The target is a SpoVT-AbrB domain-containing protein from the archaeal family Thermococcaceae. Its binding site combines a short helix, which offers a lysine and two aromatic side chains, with neighbouring strands and loops.

The target sequence is: MDVLAKFHTTVHRIGRIIIPAGTRKFYGIEQGDFVEIKIVKYEGEEPKEGTFTARVGEQGSVIIPKALRDVIGIKPGEVIEVLLLGHYKPRN

The binder is a nanobody, numbered sequentially rather than by an antibody scheme, and it starts as: EVQLVESGGGLVQPGGSLRLSCAASGFTVRDYTMGWFRQAPGQEREFVAAISPGDGTTDYSDSAEGRFTISRDNAKNTVYLQMNSLKPEDTGVYFCARRGSSRRGSSLPVWGQGTQVTVSS

Co-folded model of the target and the binder:
């Protein structure tokens, strides 16, 4: 399974992160699409990570599920590593 | 057959410049979103730059903004990445890529084989 793109982003309140515009342009990611994302937080030597599927909102936003934020310990203002694993259009 | 062939990589000192080329065949570069990605050893592939079909609007990663310029020459069917003010963290294999075609349904991007860029003192 290939990673489509890696980027780093700041986590905002309610777990919102932004998929960068260049990445969205290259993969054709638009509002309403779905993405599969792996997030990685480096804490000491052992990274904490999790994967989720999310619907893309305005300006490339996705929300990290609260349960995952709680398990990994993600707080607003932190910079995390994001791996874009998949992208698909909603079914017509 | 659709192909992308990168060239122009090499060893350069910090602060130096390189121009990467991506010769395309089997399609017209102006008609597709084209991009550059890079991959350092042991790391996942990272977006660097993209250029839109038609009007050629460009987008860059934060690390590339202000230092790198993506461009294309439609007559030569070639995409370029001008890299200035190179840093050791820019070291990696640089891949040219074409966005998948939406007109034929879902399709995967086309990737080149990559060209090595090494920034070392």
């Amino acid at each position: 399974m290939d990673v489509l793109a890696k980027f780093h982003t700041t986590v905002h309140r309610i777990g919102r992160i932004i998929i960068p515009a260049g990445t969205r342009k290259f993969y054709g990611i638009e509002q309403g699409d779905f993405v599969e994302i792996k997030i990685v937080k480096y804490e000491g030597e052992e990274p904490k990570e999790g994967t989720f599927t999310a619907r893309v909102g305005e300006q490339g936003s996705v929300i990290i599920p609260k349960a995952l934020r709680d398990v990994i310990g993600i707080k607003p203002g932190e910079v995390i590593e994001v791996l874009l694993l998949g992208h698909y259009k909603p079914r017509n | 057959e659709v192909q992308l062939v990168e060239s122009g990589g090499g060893l350069v000192q910090p602060g130096g410049s390189l121009r990467l080329s991506c010769a395309a065949s089997g399609f017209t570069v102006r008609d597709y979103t084209m991009g550059w990605f890079r991959q350092a050893p042991g790391q996942e592939r990272e977006f660097v730059a993209a250029i839109s079909p038609g009007d050629g609007t460009t987008d860059y990663s934060d690390s590339a903004e202000g230092r790198f310029t993506i461009s294309r020459d439609n007559a030569k069917n070639t995409v370029y990445l001008q890299m200035n003010s190179l840093k050791p963290e820019d070291t990696g294999v640089y891949f040219c890529a074409r966005r998948g075609s939406s007109r034929r349904g879902s399709s995967l991007p086309v990737w080149g084989q990559g060209t090595q860029v090494t920034v070392s003192s």

All structures and binding effects described here are computed predictions, not measurements.

In the starting model, binder residues T33 in CDR1, F37 in the framework, and A97, R99 and P109 in CDR3 gather around target F26. From CDR2, S52 makes a hydrogen bond and D59 a salt bridge to target K25. Framework F47 rests on target G22 and T23, while Q43, E44 and R45 meet the strand around target K6. This design is the current lead, and each step is built on and compared with the lead of the moment.

The first step, R99→M + P109→F, is predicted to bind far worse. Binder R99 lies against target F26 and donates a hydrogen bond to the backbone of target K25, while P109 touches target F26 and Y27. A methionine side chain cannot supply that bond, and phenylalanine needs more room than proline. The variant has no reliable modelled placement, so these explanations are inferences from the old contacts.

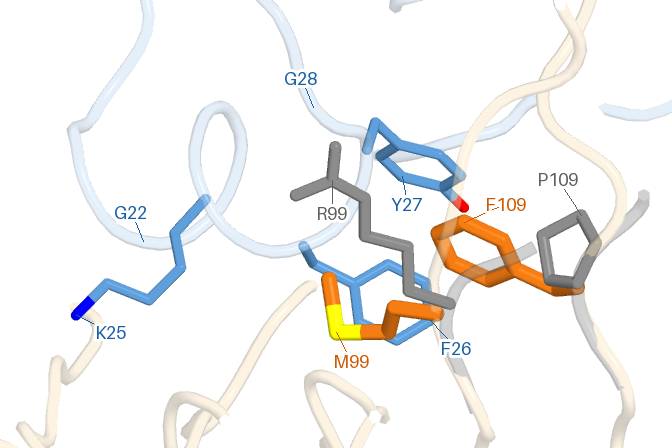
R99→M + P109→F overlaid on the earlier pose near target K25, F26 and Y27, with old side chains gray, new ones orange and target residues blue. The close-ups each come from a single predicted structure, whose polar contacts are dashed; only those that persist from model to model count as bonds in the text.

D59→L + P109→L is expected to give a weaker binder. Binder D59 sits against target G22 and pairs its negative charge with target K25. Leucine is similar in size but cannot form a salt bridge, and at 109 it removes the backbone restraint of proline. Either loss could matter, and the new contacts are uncertain.

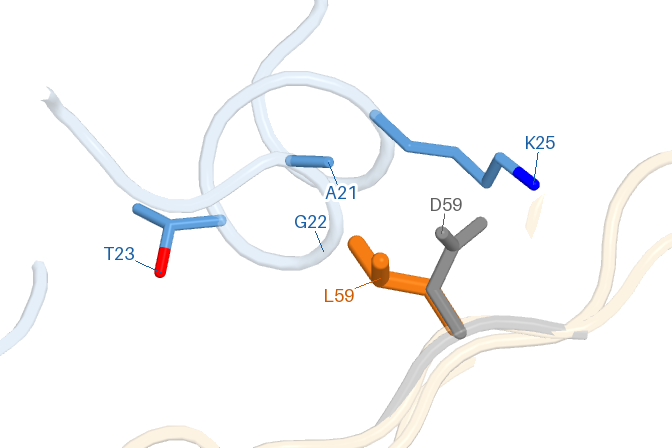
D59→L overlaid on the earlier pose beside target A21, G22, T23 and K25.

For S52→W + P109→E, the predicted effect is strongly negative. A bulky ring replaces the small hydroxyl that bonds to target K25, and a charge arrives beside target F26 and Y27. No dependable pose emerges, but burying a carboxylate against aromatic rings is generally costly.

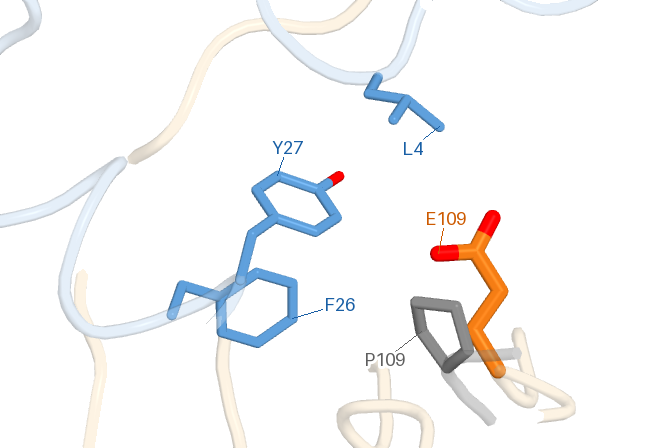
P109→E with target L4, F26 and Y27.

With A97→Y + P109→L, the nanobody is predicted to bind much worse. Binder A97 meets target F26 with only a methyl side chain, so tyrosine may overfill the space. The drop exceeds that of the earlier step containing P109→L, which casts suspicion on the tyrosine, though no trustworthy structure confirms a clash.

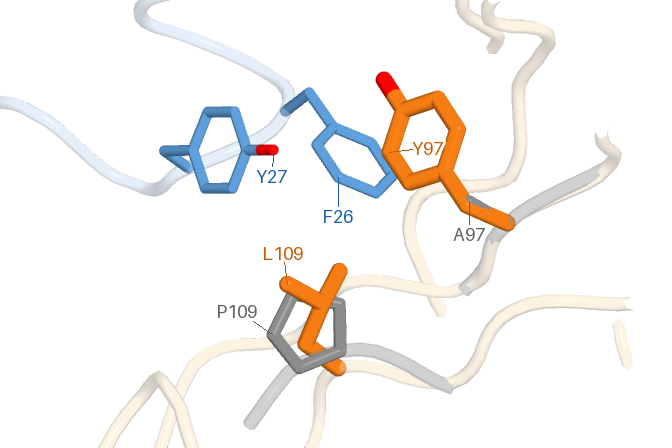
A97→Y + P109→L superimposed on the earlier pose at target F26 and Y27.

T57→V + D59→R + P109→A is expected to make a far weaker binder. Binder T57 only grazes target K25, but arginine at 59 turns that lysine's negative partner into a positive neighbour. Alanine at 109 also offers less surface to the target's aromatic pair. Repulsion and lost packing are plausible causes, although the binding geometry is unresolved.

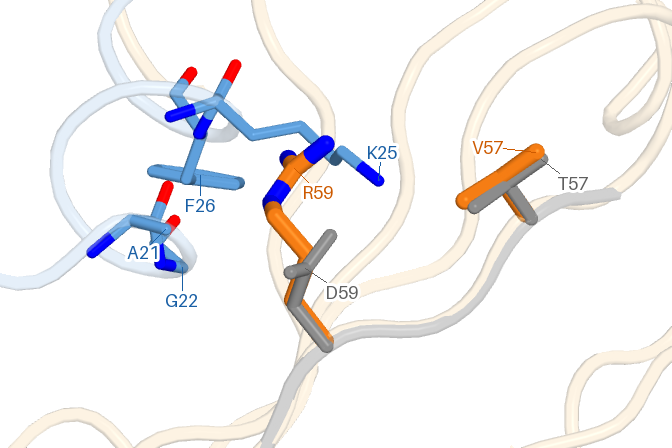
T57→V and D59→R overlaid on the earlier pose near target A21, G22, K25 and F26.

S101→E + L108→V is predicted to bind better. Neither CDR3 position holds a steady contact with the target, before or after. Elsewhere, binder D59 gains contact with target A21, and binder P109 loses contact with target Y27. These shifts do not explain the gain, which might come from the loop's shape or charge. Both replacements are carried forward in the current lead.

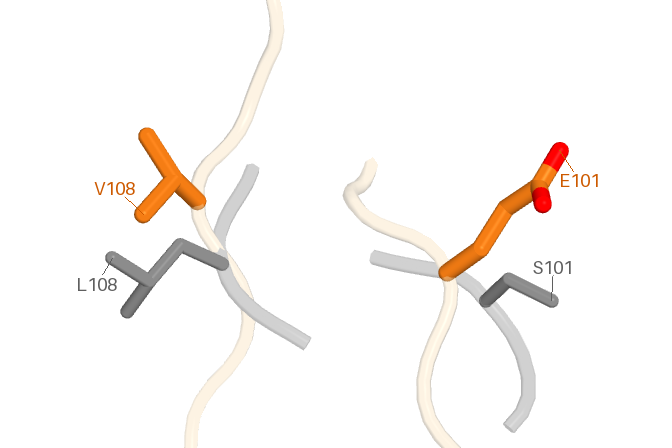
S101→E + L108→V, with no target residue near enough to draw.

The predicted effect of T33→Q + G35→P + R99→Y is strongly negative. In the lead, T33 touches target K25 and F26, and G35 just reaches F26. Glutamine adds length, proline may distort the binder's strand, and tyrosine is unlikely to reproduce the bond from R99 to the target backbone. Where the new side chains settle is unclear.

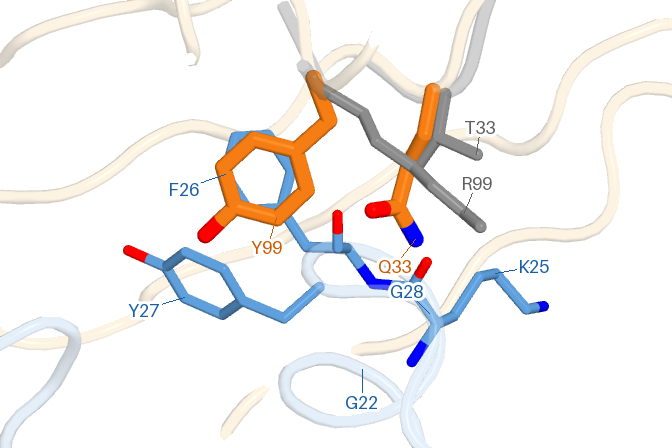
T33→Q and R99→Y superimposed on the earlier pose around target K25, F26 and Y27.

D31→T + S107→A leaves predicted binding about the same. Neither the old nor the new residues engage the target consistently, which may be why they are interchangeable. Binder E46 gains a salt bridge to target K6 and binder P109 regains target Y27, while binder D59 loses target A21. Extra contacts in a model need not add up to a better design, and the current lead stays.

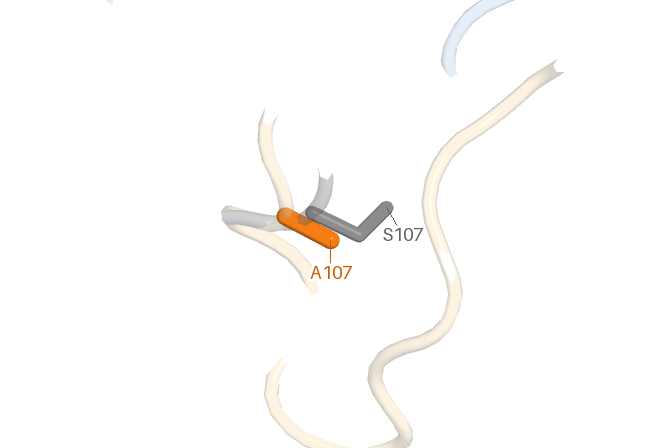
S107→A, with no target residue close enough to show.

S52→F + T57→Y + P109→F is predicted to bind far worse. It puts two aromatic rings where small hydroxyl-bearing residues approach target K25, and another where proline meets target F26. The model finds no convincing arrangement, suggesting that added hydrophobic surface does not make up for the original fit.

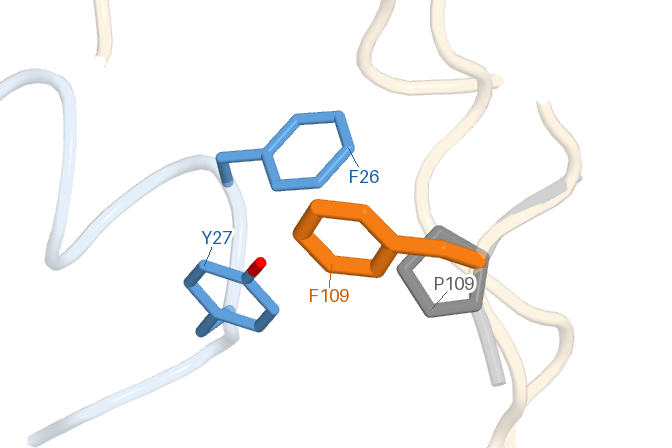
P109→F overlaid on the earlier pose beside target F26 and Y27.

D59→E + R99→L + P109→I is expected to be a much weaker binder. Glutamate keeps the charge that pairs with target K25 but carries it farther out. Leucine gives up the hydrogen bond of binder R99, and isoleucine changes the shape presented to target F26. With simultaneous changes and no reliable pose, the conservative replacement at 59 cannot be judged alone.

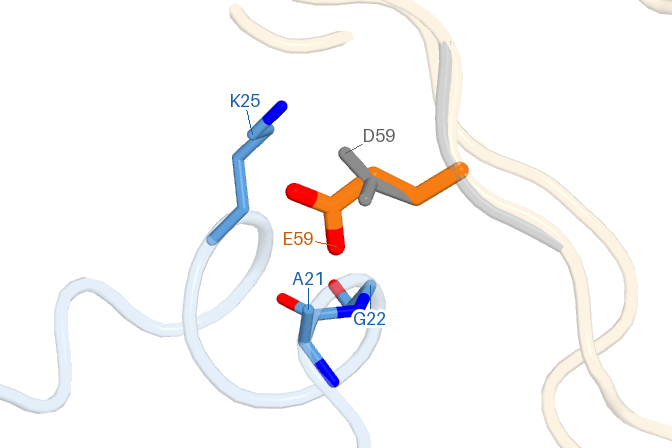
D59→E superimposed on the earlier pose with target A21, G22 and K25.

For S52→P + T57→S + V108→E, the predicted effect is roughly neutral. Binder P52 loses the hydrogen bond to target K25, S57 brushes that lysine as threonine does, and position 108 still has no steady contact. The serine's bond therefore seems dispensable, and its loss alone probably does not explain the earlier drops involving position 52. The current lead is unchanged.

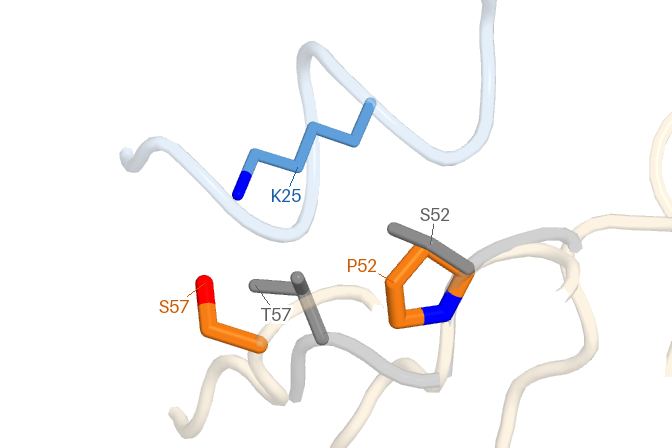
S52→P and T57→S beside target K25.

With S52→I + R99→M, the design is predicted to bind much worse. Both original side chains form hydrogen bonds with target K25, and neither new one can. Since the bond from 52 appears expendable, the loss of arginine is a likelier cause, though branched isoleucine may also fit poorly. The modelled complex is too uncertain to separate the two.

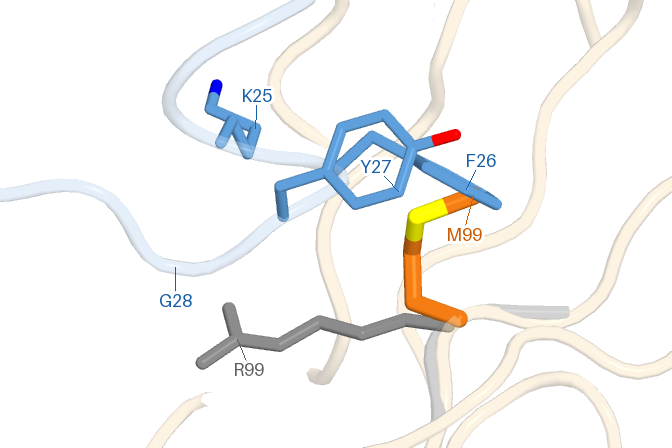
R99→M overlaid on the earlier pose near target K25, F26, Y27 and G28.

T33→I + M34→V + G35→L has a large negative predicted effect. Binder T33 and G35 border target F26, whereas M34 makes no steady contact and normally points into the nanobody core. No clear binding mode results. Leucine in place of glycine may take space that the target ring needs, and the other replacements could disturb its surroundings.

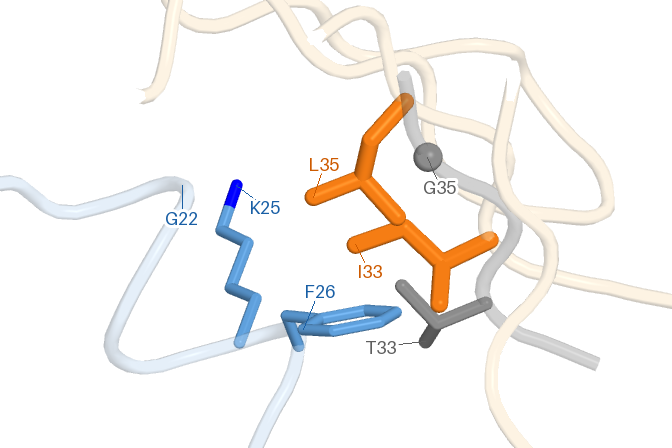
T33→I and G35→L with target G22, K25 and F26.

T33→W + R103→Q + P109→L is expected to yield a far weaker binder. Binder R103 has no lasting contact, so attention falls on T33 and P109, which both touch target F26. Enlarging them together could crowd out that ring, although the new contacts cannot be established.

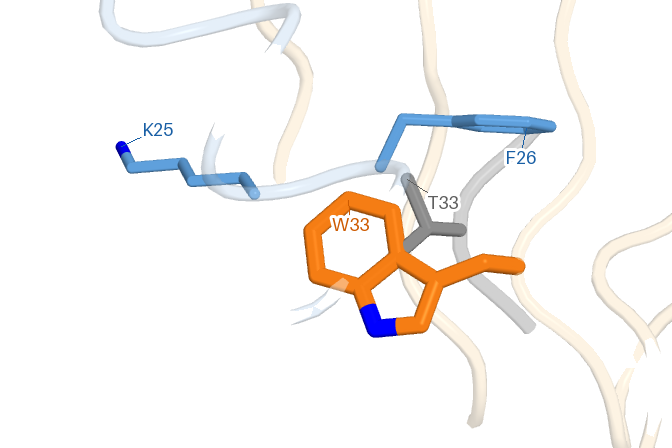
T33→W next to target K25 and F26.

T33→F + S52→W is also predicted to bind far worse. CDR3 is untouched here, so changes to CDR1 and CDR2 are enough to lose a well-defined pose. Two large rings replace small polar residues that both contact target K25, and they may compete for limited room beside the helix.

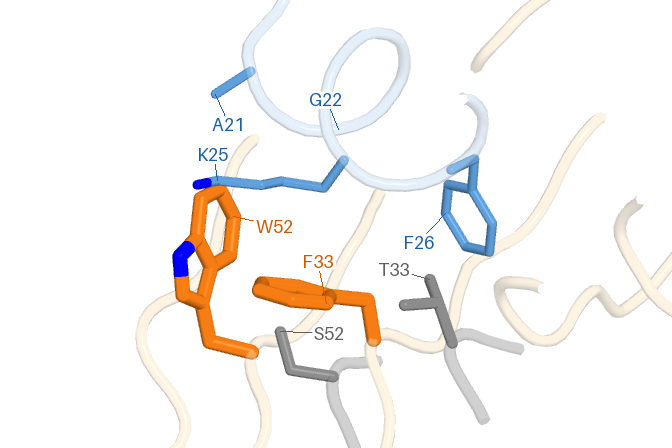
T33→F + S52→W with target A21, G22, K25 and F26.

For T33→D + S52→D + R103→W, the predicted effect is again strongly negative. Aspartates near target K25 might look complementary, but that lysine already pairs with binder D59, and position 33 also adjoins the nonpolar target F26. Clustered, partly buried charges could be unfavorable. Without a credible pose, the part played by tryptophan at 103 remains open.

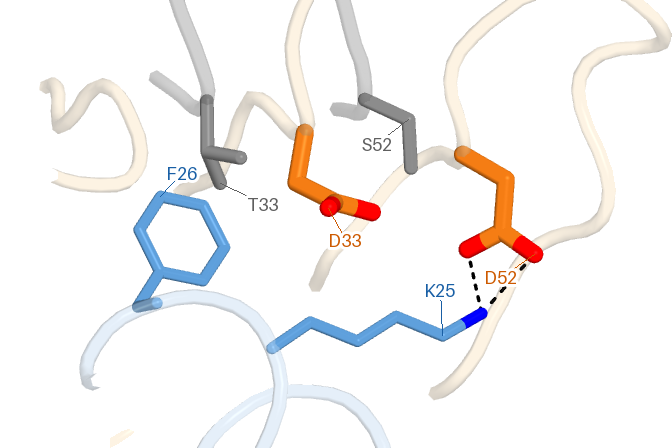
T33→D and S52→D near target K25 and F26.

S52→M + A97→Y is expected to be a much weaker binder. Methionine puts a long nonpolar chain by target K25, and tyrosine again replaces the methyl group touching target F26. The placement is uncertain, but both steps containing A97→Y fare very poorly, consistent with a tight space at 97.

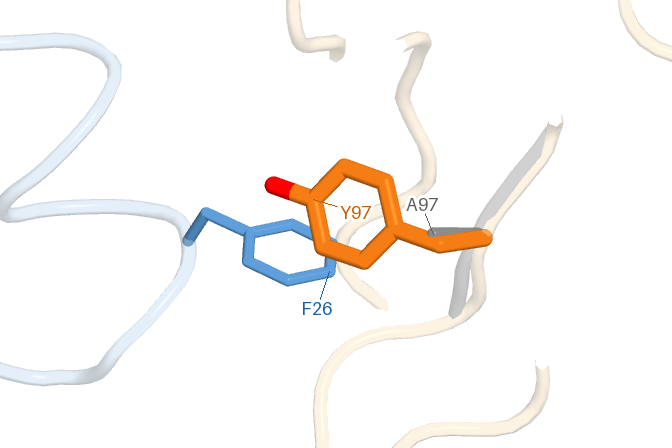
A97→Y superimposed on the earlier pose at target F26.

S52→H + T57→S + S107→A is predicted to bind far better. Binder H52 lies against target K25, exchanging serine's hydrogen bond for packing, while S57 and A107 make no steady contact. Elsewhere, binder F47 now reaches target F26, binder R99 adds a hydrogen bond to the F26 backbone, and binder S106 forms a backbone-to-backbone hydrogen bond with target H87. Binder D59 loses its contact with target A21.

Histidine's compact, polar ring may suit the lysine, covering its hydrocarbon stem while tolerating its charged tip. T57→S and S107→A each appear in an earlier neutral step, which points toward histidine, but no variant isolates it and the replacements may cooperate. All three are carried forward.

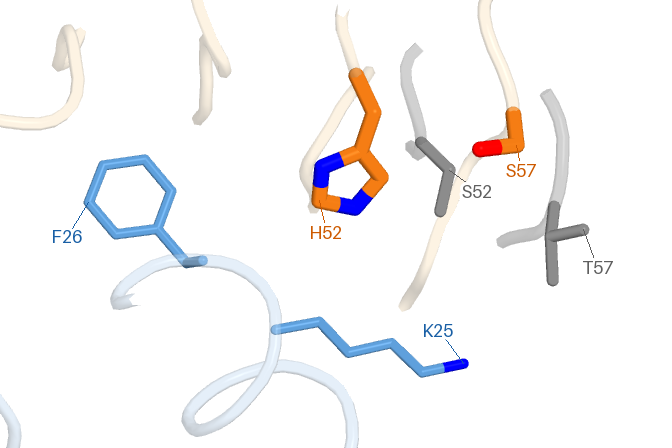
S52→H and T57→S with target K25 and F26.

The best design overall carries S52→H + T57→S + S101→E + S107→A + L108→V. Its interface is modelled with confidence, and it is expected to be a far stronger binder than the starting nanobody.

Its sequence is: EVQLVESGGGLVQPGGSLRLSCAASGFTVRDYTMGWFRQAPGQEREFVAAIHPGDGSTDYSDSAEGRFTISRDNAKNTVYLQMNSLKPEDTGVYFCARRGESRRGSAVPVWGQGTQVTVSS

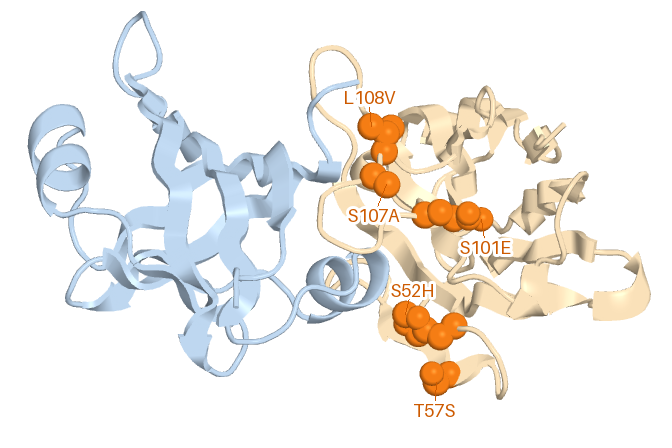
The whole final complex, with the target pale blue, the binder pale orange and side chains that differ from the start as orange spheres.

The predictions favor a binder that encloses target F26 without crowding it. That means small residues at binder T33, G35 and A97, aromatic rings at F37 and F47, and proline at 109, with F37 and P109 also covering target Y27. Arginine suits position 99, where it can both lie against the ring and bond to the backbone of target K25 and F26. For the side chain of target K25, the favored partners are a negative charge at binder D59 and a histidine at 52. Along the target's strands, binder Q43 through E46 hold K6, with E44 also touching target V3 and L83, and binder S106 meets target G86 and H87.

The predictions disfavor combinations that add bulk or negative charge around target F26, remove the hydrogen bonding of binder R99, or replace binder D59 or P109, although none of these changes is tested alone. The predicted gains come from keeping that core intact and adjusting its rim, at CDR2 positions beside target K25 and at CDR3 positions with no steady contact of their own.